User: How can an antibody grip a surface where exposed strand backbone and hydrophobic side chains lie among charges of both signs? The target is a DUF2007 domain-containing protein from Flavobacteriaceae, and the binder is an Fv with heavy (HC) and light (LC) chains, each numbered sequentially.

Target sequence: MTDSNFIKVYTGNFAVVKRIAIELNALDINPIIKDQSESAILGGFGGTLAPDFQEVFVHEDELERATEIINKVTKELKS

Starting binder: VH: QVQLQESGPGLVKPSETLSLTCTVSGYSNISKLNINWIRQPFGKGLEWMGYILPTDQTLFNPSLKNRVTISRDTSKNQFSLKLSSVTAADTAVYYCARTSSRDLLKYWGQGTTVTVSS VL: DIQMTQSPSSLSASVGDRVTITCRASQDISKYLNWYQQKPGKAPKLLIYYANKLQSGVPSRFSGSGSGTDYTFTISSLQPEDIATYFCQQVRSEPYTFGGGTKLEIK

Predicted complex (target, then binder):
């Protein structure tokens, strides 16, 4: 992990993260994706949350544009 | 120049809802901020309560059993914390903290003490 | 949840001493570990992130090391202003958990 100015903008399942990454890449925004699968493949209450949870980080200079895209994607999924 | 200040009632009765605000000054666009809430019972360690992301997505510590709500009001430059059904175990100093990059809690408020007592 | 076991819980040392504090995680946290200093009545202050990276403005006598589950925080030469409680925190996965703290005093 670097101390570059990267800000977390979303946490969720890999399918939504993949959609978000595609939309961001279309705007030439290259997010950093932190995959929790190595740590999240842990036994627990009848299985942990699916090991698919991922975190999306974008550079602070891209934050406003990225937030707009992410909010659009997540709003579409709720409707 | 950016400053965080927690505020709210110092005394809350058991079973009621604790309500705190984190007011941001010296910064015009709090929609870009990640704010975490952390508490510290007296003489004890720190407990992460949850955060709100610039996308307004929230995530909470499961140990709080869905009693926590975190929200943002950009018109007031404020973040809010609500903790329902409080007990004496919820007596603590409450902090809001802003991340600087990734998950680094670099900027903290001064903290506000909340006592849960009859 | 990832449990953080911090030791010792308290420590007395003299000015100029080398001080060492440890944190053990219940599972691999891949260096996603921060160290904080908290002086009485104040909020915690970030000193070290990603196990061994010094936050800007923090004196070079502070350092961190470790990987996997075992992490170490070191003050190479204790100064009077270093009286505080020190905490580790894992940020590998939510909920972000803290060690129990080490209260450091000067003899």
């Amino acid at each position: 992990m670097t101390d570059s100015n990267f800000i977390k903008v979303y946490t969720g399942n890999f399918a939504v993260v993949k959609r978000i990454a595609i939309e961001l890449n279309a705007l030439d925004i290259n997010p950093i994706i932190k995959d929790q699968s190595e740590s999240a493949i842990l036994g627990g209450f009848g299985g942990t949350l699916a090991p698919d949870f991922q975190e999306v980080f974008v550079h602070e200079d891209e934050l406003e544009r990225a937030t707009e895209i992410i909010n659009k994607v997540t709003k579409e999924l709720k409707s | 120049q950016v400053q965080l200040q927690e505020s709210g009632p110092g005394l809350v009765k058991p079973s009621e809802t604790l309500s705190l605000t984190c007011t941001v000054s010296g910064y015009s666009n709090i929609s870009k901020l990640n704010i975490n809430w952390i508490r510290q019972p007296f003489g004890k360690g720190l407990e992460w309560m949850g955060y709100i992301l610039p996308t307004d997505q929230t995530l909470f510590n499961p140990s709080l059993k869905n009693r926590v709500t975190i929200s943002r009001d950009t018109s007031k430059n404020q973040f809010s914390l609500k903790l329902s059904s409080v007990t004496a175990a919820d007596t603590a100093v409450y902090y809001c903290a802003r991340t600087s990059s990734r998950d680094l809690l670099k900027y903290w408020g001064q903290g506000t003490t909340v006592t849960v007592s009859s | 949840d990832i449990q953080m076991t911090q030791s010792p819980s308290s420590l007395s040392a003299s000015v100029g001493d080398r001080v060492t504090i440890t944190c053990r995680a219940s599972q691999d946290i891949s260096k996603y570990l921060n160290w904080y200093q908290q002086k009485p009545g104040k909020a915690p202050k970030l000193l070290i992130y990603y196990a061994n990276k010094l936050q800007s403005g923090v004196p070079s006598r502070f350092s961190g090391s470790g990987s996997g589950t075992d992490y170490t925080f070191t003050i190479s030469s204790l100064q009077p202003e270093d009286i505080a409680t020190y905490f580790c925190q894992q940020v590998r996965s939510e909920p972000y958990t803290f060690g129990g703290g080490t209260k450091l005093e000067i003899k």

Expert: It has to cover nonpolar patches while finding partners for the polar groups it buries. All structures and binding effects described here come from prediction, not measurement.

User: I need a binder at least as good as the starting one. Does HC Tyr51→Asn clear that bar?

Expert: Yes, it is predicted to match it. In CDR-H2, Tyr51 lies against target Lys8 and hydrogen-bonds to it, whereas the shorter Asn hardly reaches it. The contacts don't explain why that loss is tolerated. Tyr stays.

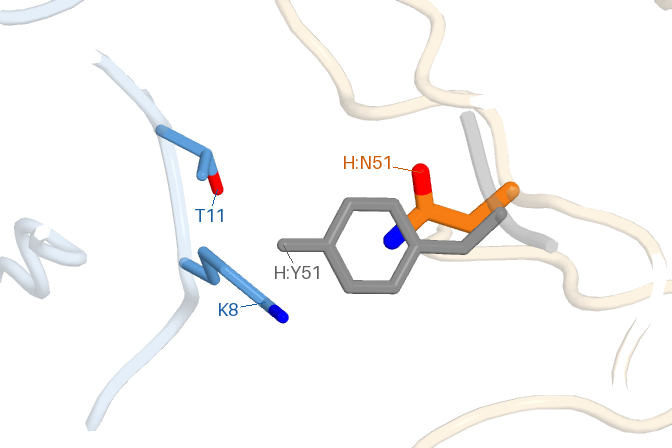
HC Tyr51→Asn near target Lys8 and Thr11, with the old side chain gray, the new one orange and target residues blue. These views use one predicted model apiece and draw its polar contacts as dashes; some don't hold up in repeat predictions, and the text doesn't count them.

User: Is binding worse or better with LC Tyr49→Phe?

Expert: Neither; predicted binding is about the same. This framework Tyr only grazes target Asp3, and Phe makes no lasting contact, so the hydroxyl seems dispensable. Elsewhere, LC Ser30 and Arg92 engage target Glu38, while HC Ser101 loses its bond to target Ser4. Tyr is kept.

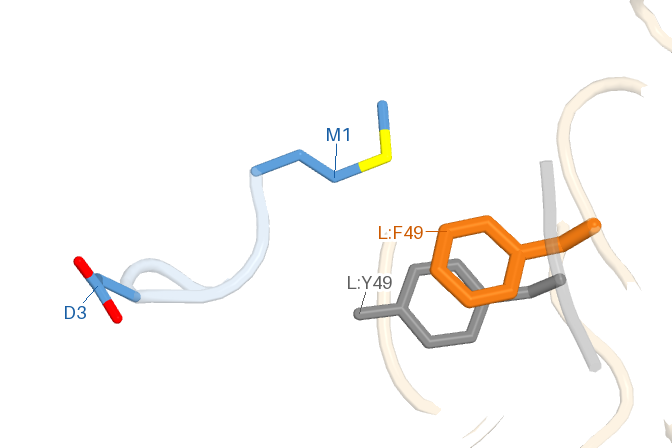
LC Tyr49→Phe with target Met1 and Asp3.

User: Is HC Lys32→Arg worth pursuing?

Expert: Yes, it is predicted to bind better. In CDR-H1, Lys32 simply rests against target Leu63. Arg keeps that contact, adding a salt bridge to target Glu64 and a hydrogen bond to the Glu60 backbone. Its longer reach and branched guanidinium probably suit this acidic helix edge. This design becomes the running best.

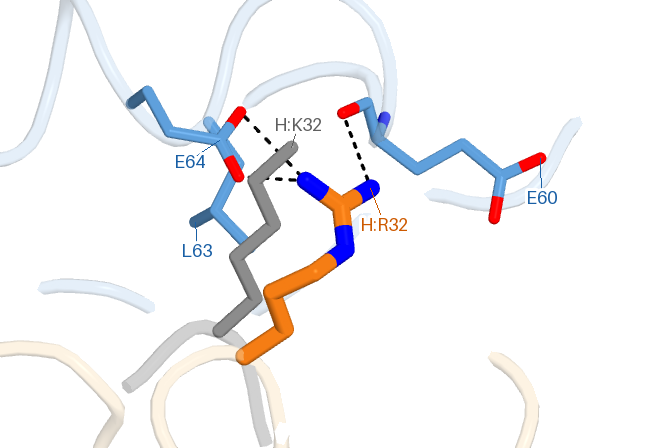
HC Lys32→Arg with target Glu60, Leu63 and Glu64.

User: Evaluate the effect of HC Thr55→Leu on affinity.

Expert: There is no discernible predicted effect. Thr55, in CDR-H2, hydrogen-bonds to the target's Val9 backbone and touches Val9, Thr67 and Ile70. Leu gives up Val9 but extends along the helix to Asn71, while HC Leu53 and Pro54 lose some packing. The new contact may offset the losses. Thr stays.

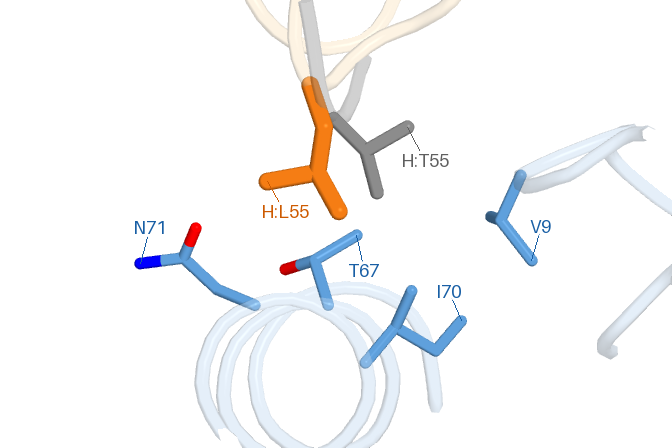
HC Thr55→Leu with target Val9, Thr67, Ile70 and Asn71.

User: Does HC Leu53→Val at least equal the running best?

Expert: Yes, the predictions put them level. This CDR-H2 Leu lies across target Lys8, Val9 and Tyr10. The smaller Val loses Tyr10, but HC Tyr51 and Leu59 pick up target Thr11, perhaps compensating. Leu is retained.

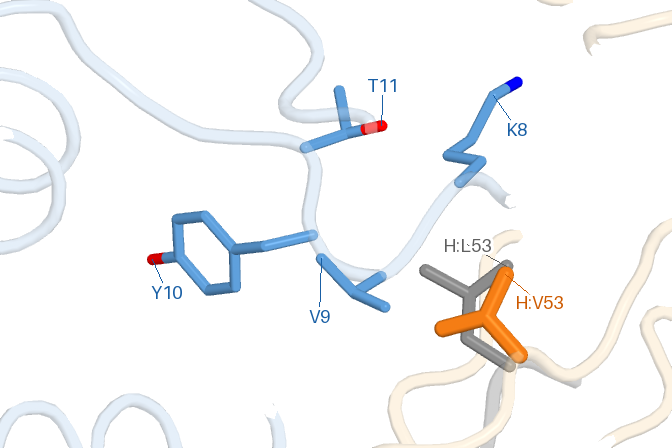
HC Leu53→Val along target Lys8 through Thr11.

User: Does LC Glu94→His weaken or strengthen binding?

Expert: It strengthens predicted binding. Glu94, in CDR-L3, forms a salt bridge with target Lys8 and a hydrogen bond with Gln36, but sits close to the like-charged Glu55. His instead contacts and hydrogen-bonds to Glu55, and HC Tyr51 gains a bond to target Thr11. Relieving the repulsion plausibly outweighs losing the salt bridge. His joins the running best.

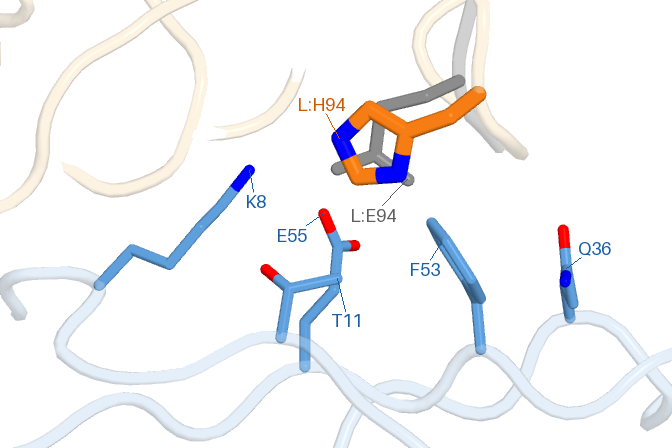
LC Glu94→His with target Lys8, Gln36 and Glu55.

User: Is the HC Pro54→Val design worth taking further?

Expert: Yes, its predicted binding is better. In CDR-H2, Pro54 touches target Ile7 and Leu63, whereas Val nestles against Val9 and Leu63. HC Asn34 also gains a hydrogen bond to the target's Lys8 backbone, and HC Asp103 meets Phe57. A branched hydrophobe may fit better between strand and helix, or removing the proline ring may let the loop settle. Val is carried forward.

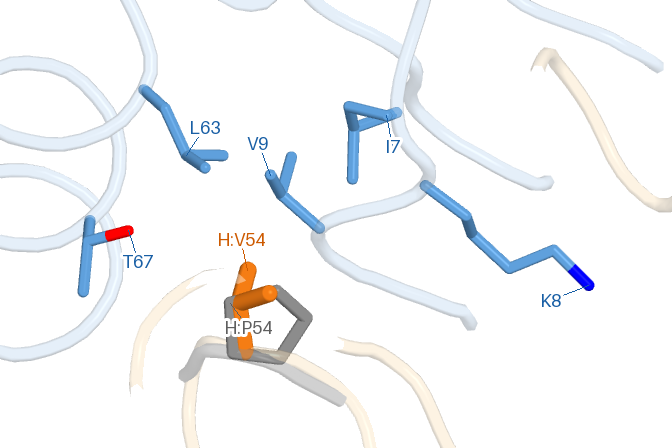
HC Pro54→Val with target Ile7, Val9 and Leu63.

User: What does LC His94→Leu do to affinity?

Expert: Nothing discernible in the predictions. In the running best, His94 hydrogen-bonds to target Gln36 and lies against Phe53 and Glu55. Leu keeps only Phe53, while HC Leu59 gains target Thr11. Since Leu does as well, the earlier gain probably owes more to removing the acid than to histidine's hydrogen bonding. His stays.

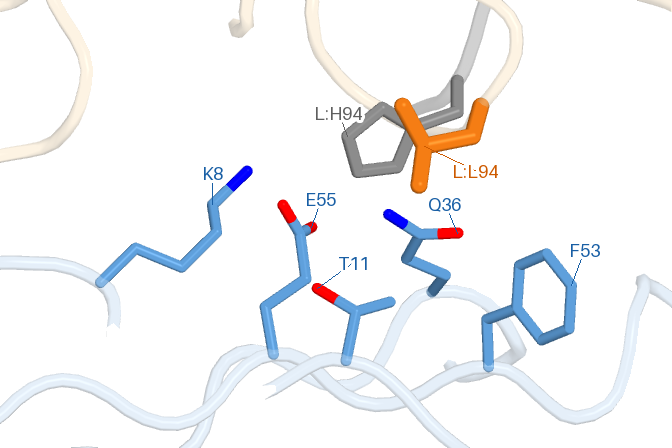
LC His94→Leu with target Gln36, Phe53 and Glu55.

User: Does HC Arg32→Lys hold up against the running best?

Expert: No, it is predicted to fall short. Lys still touches target Leu63 but loses the Glu64 salt bridge and the Glu60 backbone bond. Positive charge alone appears insufficient without arginine's geometry, so Arg remains.

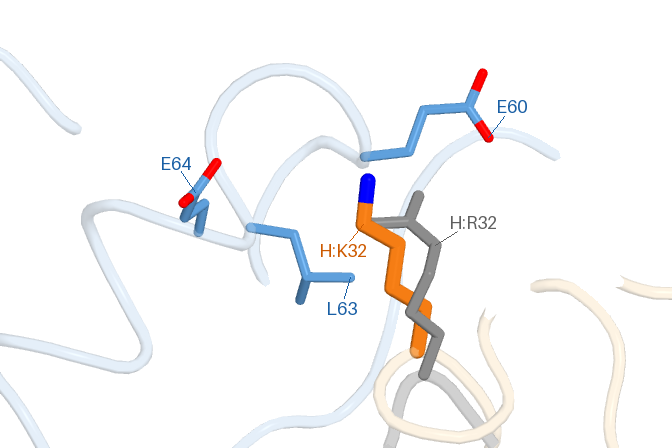
HC Arg32→Lys with target Glu60, Leu63 and Glu64.

User: Is binding worse or better with HC Val54→Asn?

Expert: Worse, by prediction. Asn trades contact with target Val9 and Leu63 for a hydrogen bond to Thr67. HC Asp103 leaves target Phe57, and CDR-L3 rearranges its polar contacts. An amide probably cannot replace nonpolar packing in this hydrophobic spot. Val stays.

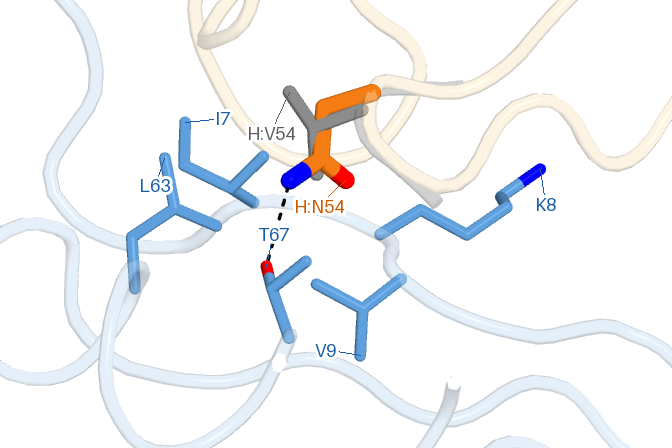
HC Val54→Asn with target Val9, Leu63 and Thr67.

User: Is HC Asp103→Gly worth pursuing?

Expert: No, it is predicted to bind far worse. In the running best, this CDR-H3 Asp forms salt bridges with target Lys8 and Lys34 and touches Phe57, despite the nearby Glu55. Gly merely brushes Phe57, though HC Ser101 gains contact with target Asp3. The lysines lose their acidic partner, and glycine may also loosen the loop. Asp is kept.

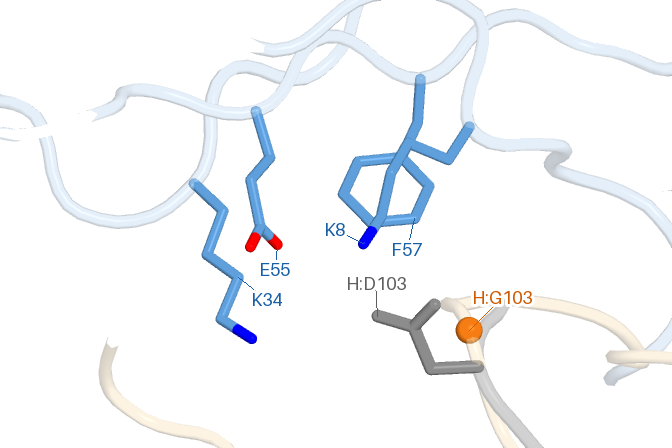
HC Asp103→Gly with target Lys8, Lys34, Glu55 and Phe57.

User: Evaluate the effect of HC Asn34→Arg on affinity.

Expert: Predicted affinity drops sharply. Asn34, in CDR-H1, hydrogen-bonds to the target's Lys8 backbone. With Arg, the prediction gives no reliable bound arrangement, so the cause is uncertain. A long cation might crowd this spot or repel Lys8. Asn remains.

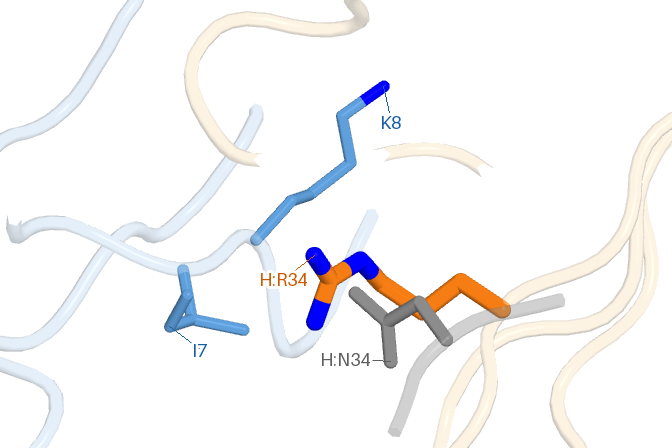
HC Asn34→Arg with target Ile7 and Lys8.

User: I need to match or beat the running best. Does LC Arg92→Pro manage that?

Expert: No, its predicted binding is weaker. Here Arg92, in CDR-L3, bonds to the target's Asp35 backbone, touches Gln36 and forms a salt bridge with Glu38. Pro offers only a backbone hydrogen bond to Gln36. LC Tyr32 and Val91 also lose target Lys34, and LC Tyr96 loses Glu55, suggesting that the rigid ring distorts the loop. Arg stays.

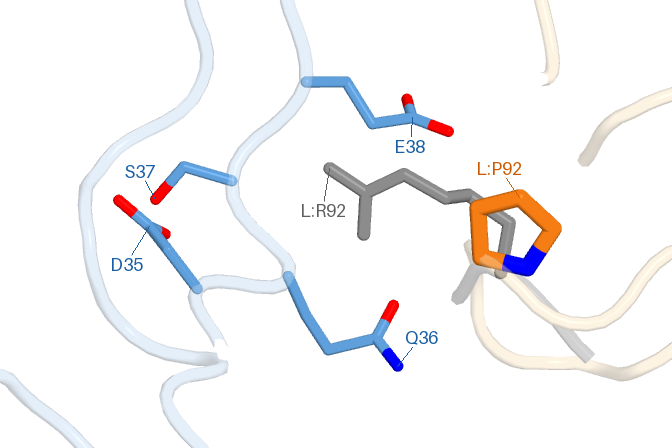
LC Arg92→Pro with target Asp35, Gln36 and Glu38.

User: Does LC Val91→Gln hurt or help binding?

Expert: Neither; the prediction is essentially unchanged. Both residues hydrogen-bond to target Lys34 through their own CDR-L3 backbone, which likely explains why the side chain matters little. Val is retained.

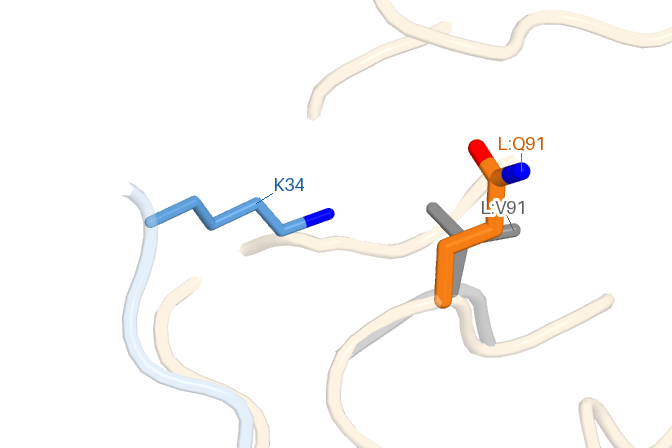
LC Val91→Gln with target Lys34.

User: Is LC Arg92→Lys worth following up?

Expert: Not for binding, which is predicted to stay level. Lys keeps the bond to the target's Asp35 backbone but drops Gln36 and Glu38, and HC Asp103 loses target Phe57. The Glu38 salt bridge thus looks dispensable, so proline's cost more likely reflects loop shape or the lost Asp35 bond. Arg remains.

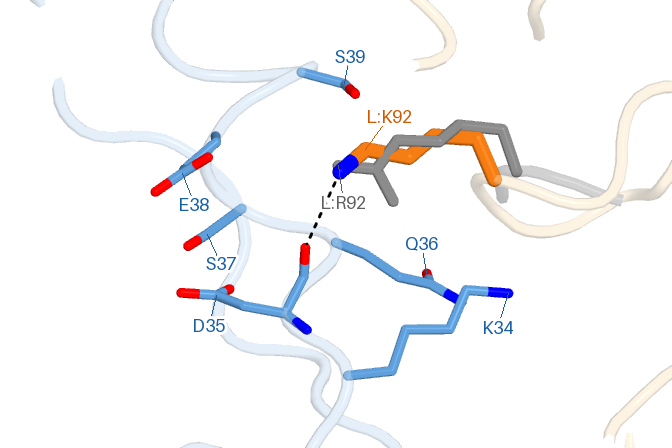
LC Arg92→Lys with target Asp35, Gln36 and Glu38.

User: How does HC Asp103→Asn affect affinity?

Expert: Predicted affinity falls steeply. Asn preserves the size and the contact with target Phe57, but loses the salt bridges to Lys8 and Lys34. HC Ser101 and Arg102 also lose their bonds to the target's Phe6 backbone. Together with the Gly result, this points to the negative charge as what anchors CDR-H3. Asp stays.

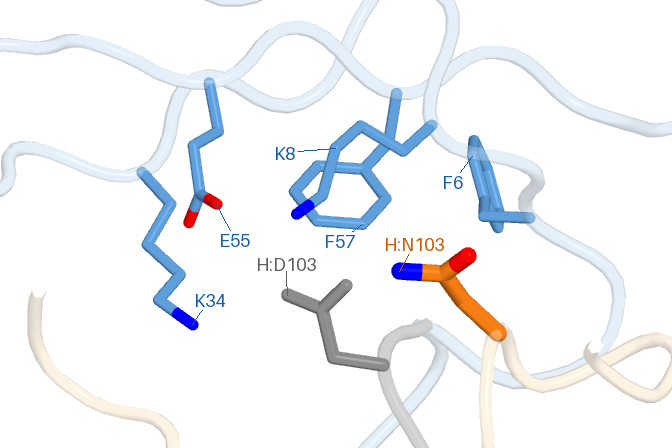
HC Asp103→Asn with target Phe6, Lys8, Lys34 and Phe57.

User: Is HC Thr55→Val at least as good as the running best?

Expert: Yes, it is predicted to match it. Val keeps target Thr67 and Ile70 but, lacking the hydroxyl, loses the Val9 backbone bond. It and HC Leu53 both lose Val9 packing, while LC His94 gains a bond to target Glu55. As with Leu, contact with the helix seems sufficient. Thr is kept.

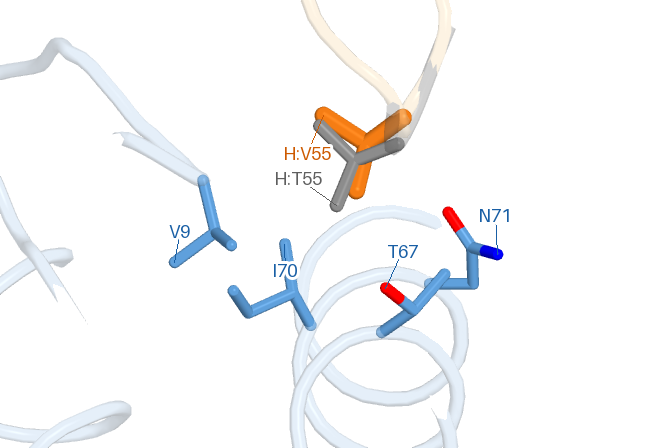
HC Thr55→Val with target Val9, Thr67 and Ile70.

User: Which design is best overall?

Expert: The one carrying HC Lys32→Arg/HC Pro54→Val/LC Glu94→His. It is predicted to bind far better than the start, with moderate confidence in the modelled interface.

Final binder: VH: QVQLQESGPGLVKPSETLSLTCTVSGYSNISRLNINWIRQPFGKGLEWMGYILVTDQTLFNPSLKNRVTISRDTSKNQFSLKLSSVTAADTAVYYCARTSSRDLLKYWGQGTTVTVSS VL: DIQMTQSPSSLSASVGDRVTITCRASQDISKYLNWYQQKPGKAPKLLIYYANKLQSGVPSRFSGSGSGTDYTFTISSLQPEDIATYFCQQVRSHPYTFGGGTKLEIK

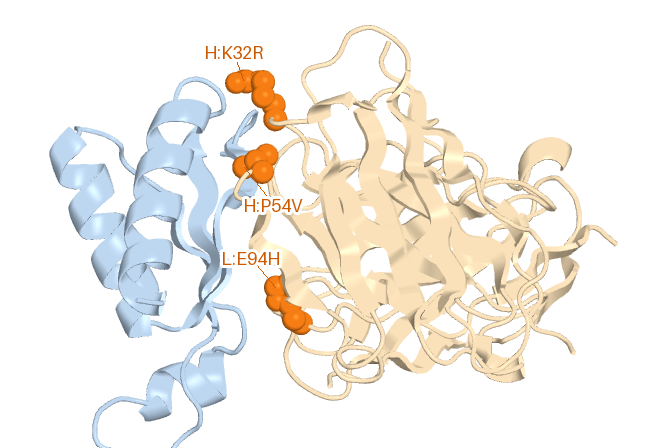
The final complex, with the target pale blue, the binder pale orange and side chains that differ from the start as orange spheres.

User: What does this target want from a binder?

Expert: The predictions favor an acid at HC 103 pairing with target Lys8 and Lys34, Arg at HC 32 reaching Glu60 and Glu64, and a branched hydrophobe at HC 54 against Val9 and Leu63. They favor an uncharged residue, His or Leu, at LC 94 near target Glu55. Backbone bonds along the target's strand edge, including one from HC Asn34, appear to support these contacts. HC 51, 53 and 55 and LC 49 and 91 tolerate the replacements tried, and LC 92 accepts Arg or Lys.

The predictions argue against removing the charge at HC 103, or placing Lys at HC 32, Arg at HC 34, Asn at HC 54, Pro at LC 92 or Glu at LC 94.